# Side-chain substitutions in a nanobody against a bacterial RNA helicase

A helical surface that mixes apolar and charged groups poses a double problem for a binder, which must cover the apolar atoms without leaving a charge cut off from both water and a partner. The site studied here, on a bacterial RNA helicase, was of this kind, with alanine, leucine and tryptophan lying beside aspartate, glutamate and arginine.

Target sequence, possibly a single domain: MKPNDVAAWMLALIEREGCLYQDDVVDYLVKQDAEELLRENADGNLVVGTQVLTAFRKLTESDVVWVKPDRYWRFRVAEDEPGREARG

Starting nanobody sequence: QVQLVESGGGVVQPGRSLRLSCAASGFISIIEVDGWYRQAPGKQRELVASIYLLQGRINYADSVKGRFTISRDNSKNTMYLQMNSLKPEDTAVYYCATLIYEGGQLIWYWGQGTQVTVSS

A model of the two together, with the target as the first chain:
Amino acid sequence: MKPNDVAAWMLALIEREGCLYQDDVVDYLVKQDAEELLRENADGNLVVGTQVLTAFRKLTESDVVWVKPDRYWRFRVAEDEPGREARG
Amino acid sequence: QVQLVESGGGVVQPGRSLRLSCAASGFISIIEVDGWYRQAPGKQRELVASIYLLQGRINYADSVKGRFTISRDNSKNTMYLQMNSLKPEDTAVYYCATLIYEGGQLIWYWGQGTQVTVSS
């Protein structure tokens, strides 16, 4: 399992479902025995690793936003502020 | 239960063109992503091109932009890679791969590869 494979899986799932929670990506990577693509954050929780996030950002450019309060990705809408993060 | 078969590889001189084909067969649910990958000797597998079928997004590796074109014939479940202006650096085994939605999950299927060699 390579970072680009995961990034493609993430985008395909957003296209199908409308949004993608980080916890669901973490669960997917654990089930695929790809824990090397995860990292621990400062609180000791598993999150998506930097290699995957870099591949995902390169793949999606400005079309996908990270909704920080709820920890999910979705496609940008006209009401979103510029940048890769959104409040809701 | 899904089988992918690549064809169209070969040995060509620099500057020439090749067209790869990937035919999908077996019991095929919903194809979400079609892609071409390559692996040169001693290197890791890299993405070459992909197409996301739901919204039609197409992506290319920087090293092939402007030279390669991915396309698809939906009636035949066949994807293509048109490779123009080939360089020795394009020498690799080329794999097709498909991300298929089946049973509520997205599952990767891979072909066995076709050799492309660009040399004088």

Numbering is sequential along each chain and follows no antibody convention. All structures and effects on binding were computed predictions, and none was measured.

In the starting model, the nanobody's second complementarity-determining region (CDR2) lay against target residues including Ala8, Leu11 and Glu15, while CDR3 covered Trp9, Ala12 and Leu13. Binder Glu32 in CDR1 formed a salt bridge with target Arg16, as did framework Arg45 with target Asp5. Each candidate was made from the best design so far and compared with it.

## Val33 to Phe and Gln105 to Glu

On this prediction, changing binder Val33 to Phe and Gln105 to Glu would make binding much stronger. In CDR1, valine had only grazed target Ala12, whereas phenylalanine rested against Ala8. Position 105 in CDR3 had no lasting contact before or after. Binder Leu106 gained a backbone hydrogen bond to target Trp9, and binder Asn59 left target Leu59. Better filling by the ring was plausible, although the substitutions were not separated here. Both were carried forward.

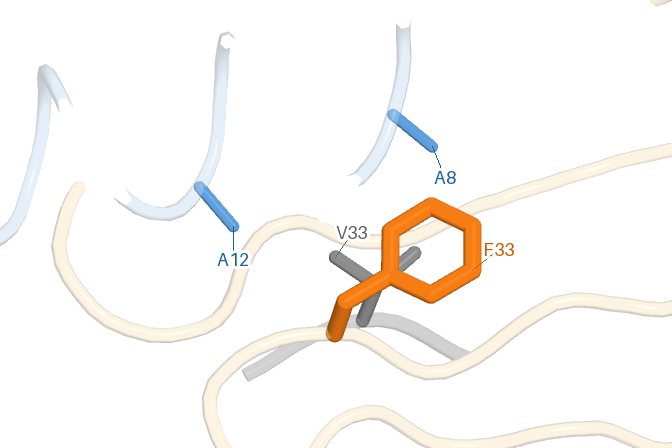
Binder Val33 (gray) to Phe (orange), with target Ala8 and Ala12 in blue. Here and below, any dashes link polar atoms that lie close in one sampled model; a bond that most other predictions lack is treated as absent in the text.

## Leu99 to Val

The Leu99 to Val variant seemed, in the model, to bind far less strongly than the best design so far. This CDR3 leucine had leaned on target Trp9, and with valine the nanobody could not be placed reliably. The shorter side chain may have failed to reach the indole ring.

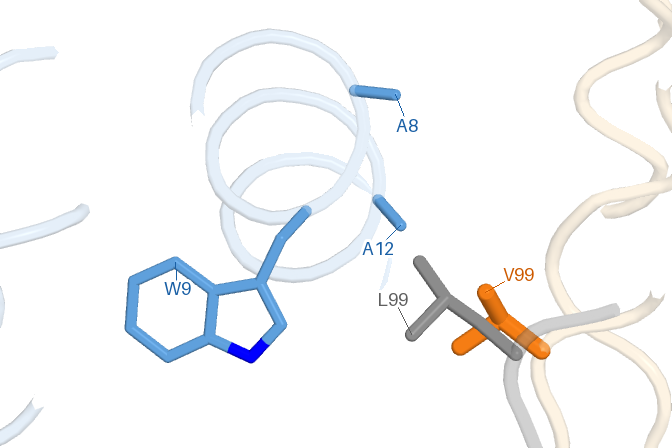
Binder Leu99 to Val, with target Ala8, Trp9 and Ala12.

## Gln55 to Asp and Tyr101 to Trp

For Gln55 to Asp with Tyr101 to Trp, the predicted verdict was a severely impaired binder. Gln55 in CDR2 had lain against target Glu15, and Tyr101 in CDR3 against target Arg16. No dependable arrangement of the complex emerged. Aspartate might have repelled Glu15, or tryptophan might have been too bulky, but neither could be singled out.

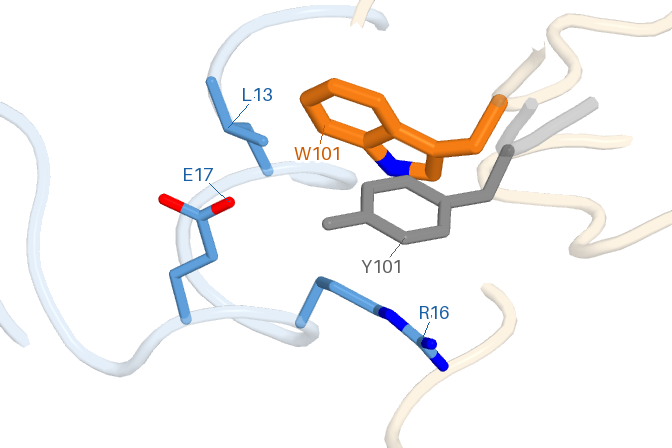
Binder Tyr101 to Trp, overlaid on the earlier design's pose, with target Leu13, Arg16 and Glu17.

## Arg57 to His

As modelled, Arg57 to His would make binding weaker. The CDR2 arginine had formed salt bridges with target Glu15 and Asp63, while histidine only brushed Glu15. Being shorter and mostly uncharged, it probably could not replace ion pairs that were useful in this version of the loop.

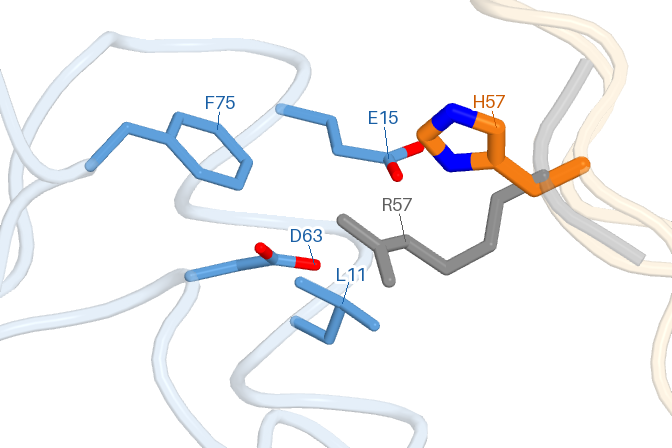
Binder Arg57 to His, with target Leu11, Glu15, Asp63 and Phe75.

## Phe33 to Leu and Leu99 to Ile

The candidate combining Phe33 to Leu and Leu99 to Ile was predicted to bind less strongly than the best design so far. Binder Leu33 scarcely reached target Ala8, where the ring had rested, and framework Trp110 lost contact with target Asp5. Binder Ile99 still met target Trp9. The contacts pointed toward position 33, although the paired change could not establish this.

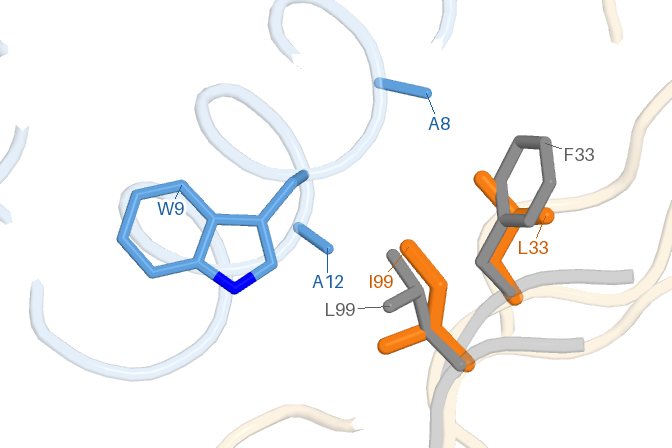
Binder Phe33 to Leu and Leu99 to Ile, with target Ala8, Trp9 and Ala12.

## Leu99 to Tyr

For Leu99 to Tyr, the computed verdict was a greatly impaired binder. Leucine had fitted against target Trp9, but the tyrosine complex was too uncertain for contacts to be assigned. Together with the valine result, this suggested a space suited to a medium-sized apolar side chain.

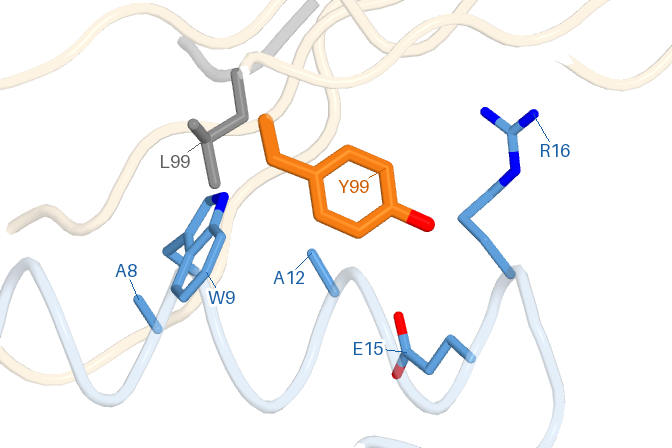
Binder Leu99 to Tyr, with target Ala8, Trp9, Ala12, Glu15 and Arg16.

## Tyr52 to Ile

According to the prediction, Tyr52 to Ile would make binding much weaker. This CDR2 tyrosine had spanned target Ala8, Leu11, Ala12 and Glu15, and without it the model found no convincing placement. A compact, branched side chain presumably could not cover successive helical turns as the flat ring had.

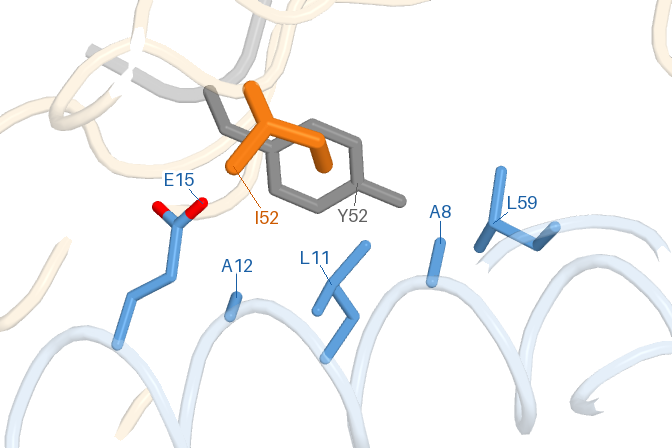
Binder Tyr52 to Ile, with target Ala8, Leu11, Ala12, Glu15 and Leu59.

## Arg57 to Phe

The Arg57 to Phe variant appeared, by computation, to bind less strongly than the best design so far. Salt bridges to target Glu15 and Asp63 gave way to contact with target Phe75, and binder Leu106 lost its backbone hydrogen bond to target Trp9. In this background, the aromatic contact apparently did not repay those losses.

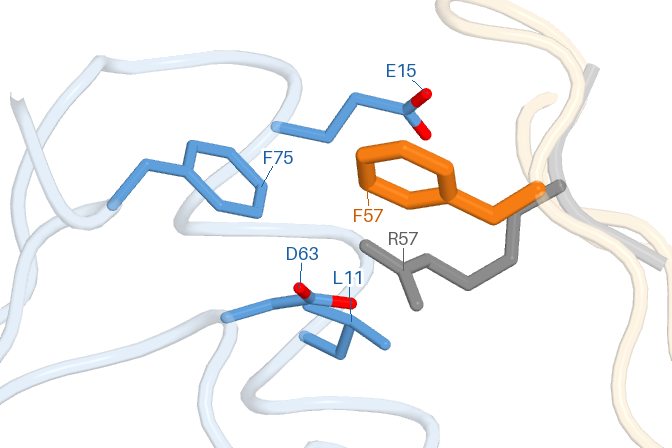
Binder Arg57 to Phe, with target Leu11, Glu15, Asp63 and Phe75.

## Leu99 to Ile and Tyr101 to Thr

Leu99 to Ile with Tyr101 to Thr was predicted to give a severely impaired binder. The original residues had contacted target Trp9 and Arg16, respectively, and the candidate had no trustworthy binding geometry. Isoleucine had earlier preserved the Trp9 contact, which cast suspicion on the small threonine, but neither substitution was tested alone.

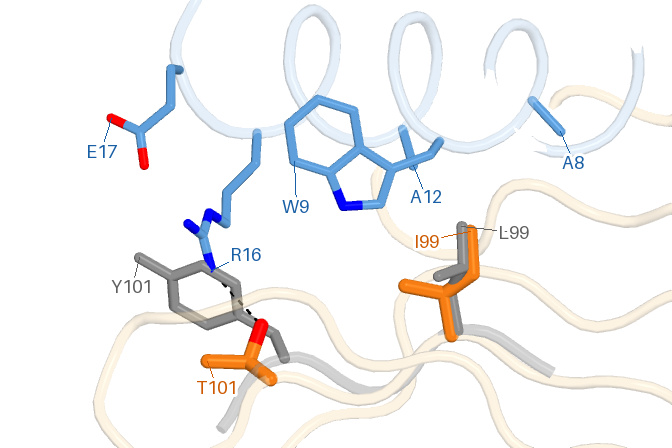
Binder Leu99 to Ile and Tyr101 to Thr, with target Ala8, Trp9, Ala12, Arg16 and Glu17.

## Gln55 to Ser

On this prediction, Gln55 to Ser would make binding stronger. Glutamine had simply lain against target Glu15, whereas serine engaged it through side-chain and backbone hydrogen bonding. A short hydroxyl donor suits a nearby carboxylate, and this probably outweighed the loss of contact between binder Trp110 and target Asp5. Ser55 was carried forward.

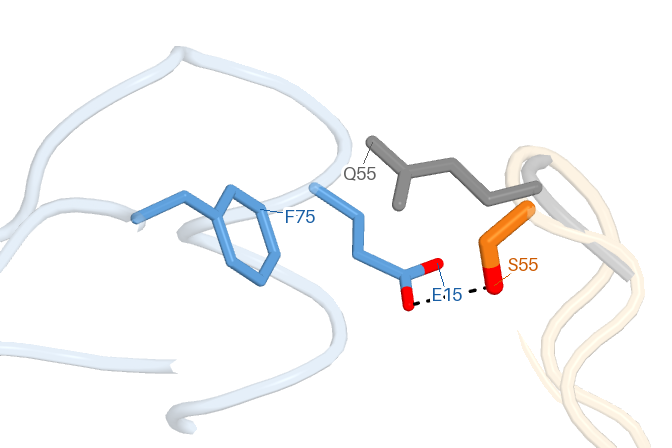
Binder Gln55 to Ser, with target Glu15 and Phe75.

## Phe33 to Leu

The variant with Phe33 to Leu alone seemed, as modelled, to bind far less strongly than the best design so far. Leucine again made only glancing contact with target Ala8. In addition, binder Tyr52 left Ala8, binder Leu54 left target Glu15, and binder Ser55 lost its backbone hydrogen bond to Glu15. The phenyl ring therefore appeared both to fill the space over alanine and to help seat CDR2.

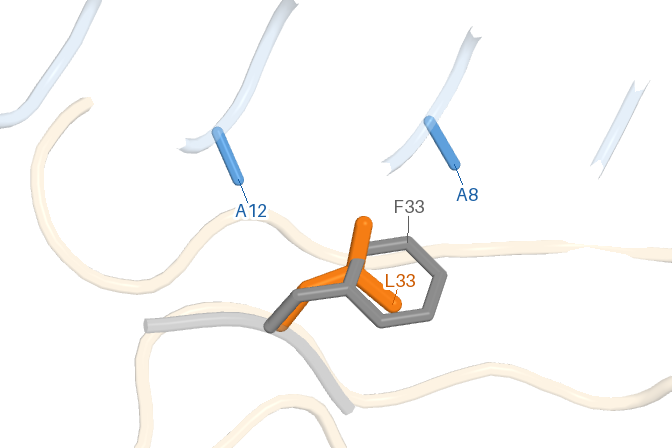
Binder Phe33 to Leu, with target Ala8 and Ala12.

## Leu54 to Arg

For Leu54 to Arg, the predicted verdict was an improved binder. Like leucine, this CDR2 arginine lay along target Glu15 and Arg16. It also brought a positive charge close to that of Arg16, and binder Tyr101 lost a hydrogen bond to target Glu17. The contacts thus did not explain the gain, although attraction to nearby acidic groups was possible. Arg54 was carried forward.

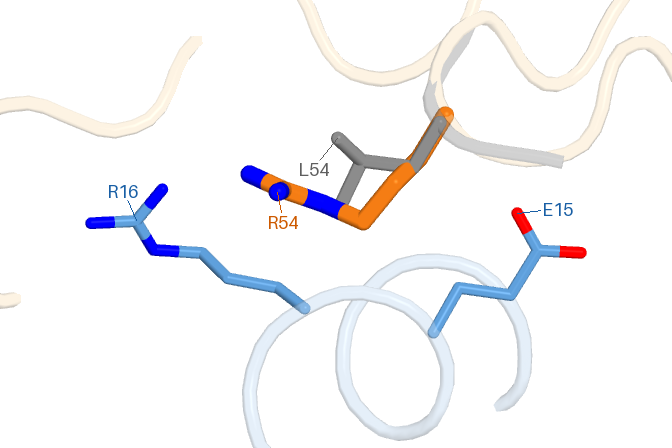
Binder Leu54 to Arg, with target Glu15 and Arg16.

## Ser55 to Glu

As computed, Ser55 to Glu would make binding weaker. Glutamate still touched target Glu15 but lacked serine's hydrogen bond to it. The likely cost lay in replacing a donor with a negative charge beside another carboxylate.

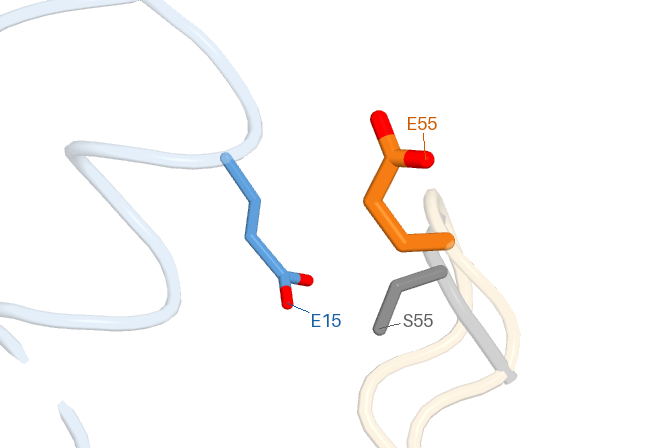
Binder Ser55 to Glu, with target Glu15.

## Arg57 to Gly

The Arg57 to Gly variant was predicted to bind about as strongly as the best design so far. Arginine had touched target Leu11 and paired with Glu15 and Asp63, while glycine made no persistent contact, so the contacts did not account for the tolerance. With Arg54 and Ser55 present, the binder loop may have depended less on position 57. Arg57 was retained.

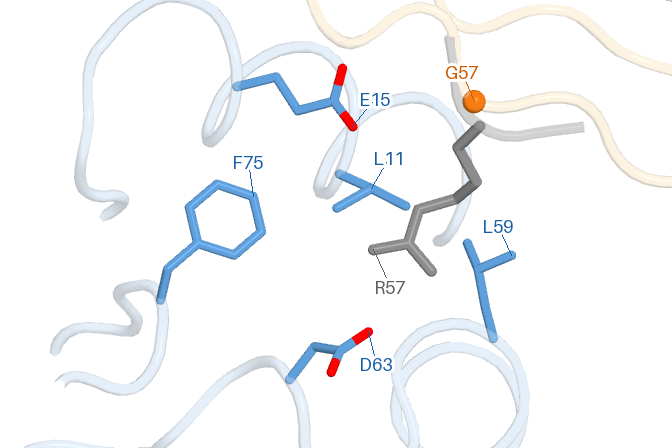
Binder Arg57 to Gly, with target Leu11, Glu15, Leu59, Asp63 and Phe75.

## Leu106 to Tyr

For Leu106 to Tyr, the modelled verdict was a greatly impaired binder. This CDR3 leucine had nestled among target Trp9, Ala12 and Leu13. Tyrosine kept Trp9 and Leu13, reached Arg16 and hydrogen-bonded to Glu17, but gave up Ala12 and the backbone hydrogen bond to Trp9. Elsewhere, binder Tyr52 and Asn59 gained hydrogen bonds to the target backbone at Ala8 and Leu59, respectively. The added contacts apparently could not compensate for leucine's close fit.

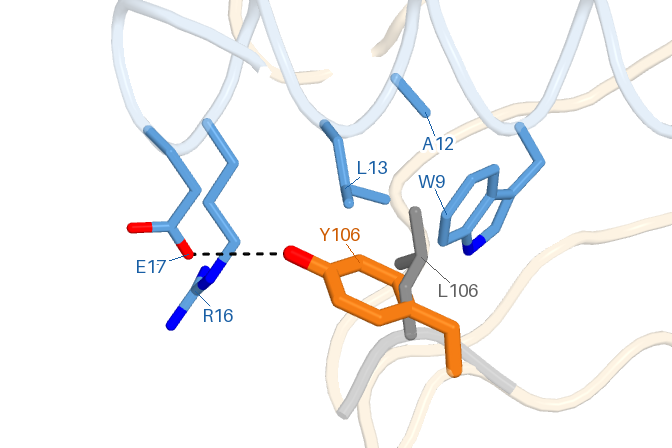
Binder Leu106 to Tyr, with target Trp9, Ala12, Leu13, Arg16 and Glu17.

## Ile30 to Asn

On this prediction, Ile30 to Asn would leave binding essentially unchanged. The CDR1 isoleucine had only skimmed target Arg16, and asparagine made no stable contact, consistent with a peripheral position. Ile30 was retained.

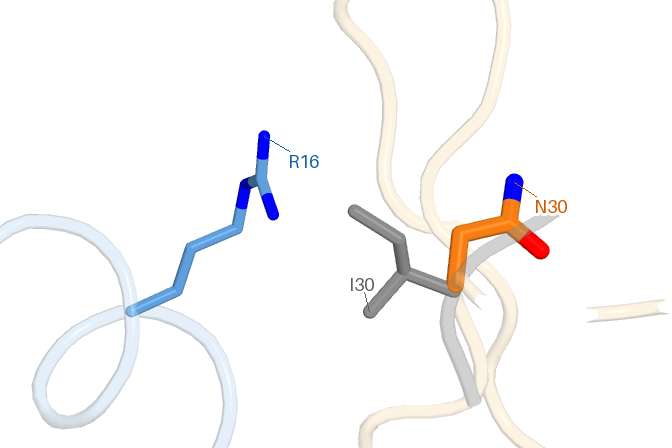
Binder Ile30 to Asn, with target Arg16.

## Arg57 to Phe alongside Arg54 and Ser55

In this background, the Arg57 to Phe variant seemed, by computation, to bind about as strongly as the best design so far. Phenylalanine preserved contact with target Leu11 but lost the salt bridges to Glu15 and Asp63. The same substitution had been unfavorable earlier, suggesting that its cost depended on the rest of CDR2. It was not carried forward.

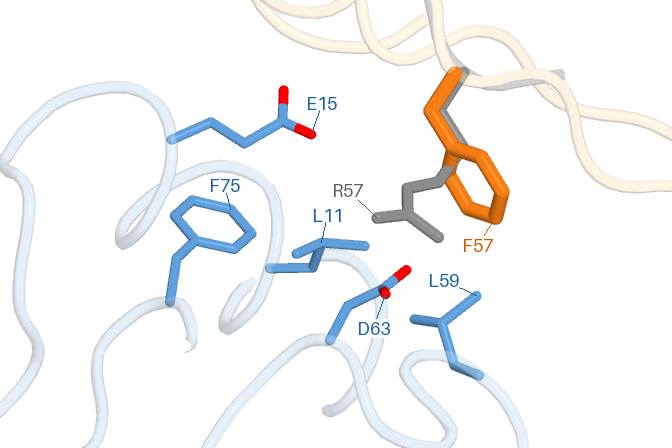
Binder Arg57 to Phe, with target Leu11, Glu15, Leu59, Asp63 and Phe75.

## The resulting design and the preferences of the site

The best design overall combined Val33 to Phe, Leu54 to Arg, Gln55 to Ser and Gln105 to Glu. It had a confidently modelled interface and was predicted to bind far more strongly than the starting nanobody.

Final sequence: QVQLVESGGGVVQPGRSLRLSCAASGFISIIEFDGWYRQAPGKQRELVASIYLRSGRINYADSVKGRFTISRDNSKNTMYLQMNSLKPEDTAVYYCATLIYEGGELIWYWGQGTQVTVSS

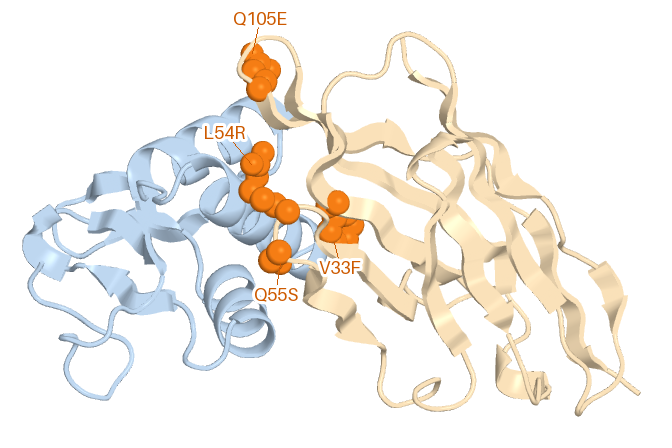
The whole final complex, with the target in pale blue, the binder in pale orange and the side chains that differ from the start as orange spheres.

The predictions favored aromatic binder residues over the small alanines of the target helix, with Phe33 on Ala8 and Tyr52 stretching from Ala8 to Glu15. Around target Trp9 they favored leucine at binder positions 99 and 106. Beside target Glu15 they preferred a small hydrogen-bond donor at position 55 and, for less clear reasons, arginine over leucine at 54.

Binder Tyr101 against target Arg16 appeared worth keeping, although it was changed only in combination. Binder Glu32 also met Arg16, while binder Arg45 and Trp108 met target Asp5, but these positions were never varied. Position 30 tolerated asparagine, Glu105 had no demonstrated role, and Arg57 appeared replaceable only once Arg54 and Ser55 were present.

The predictions argued against aliphatic replacements for the rings at binder positions 33 and 52, valine or tyrosine at 99, tyrosine at 106, and an acidic residue at 55. Overall, they favored side chains sized closely to the apolar face of the helix, with a well-placed hydrogen-bond donor at its acidic edge.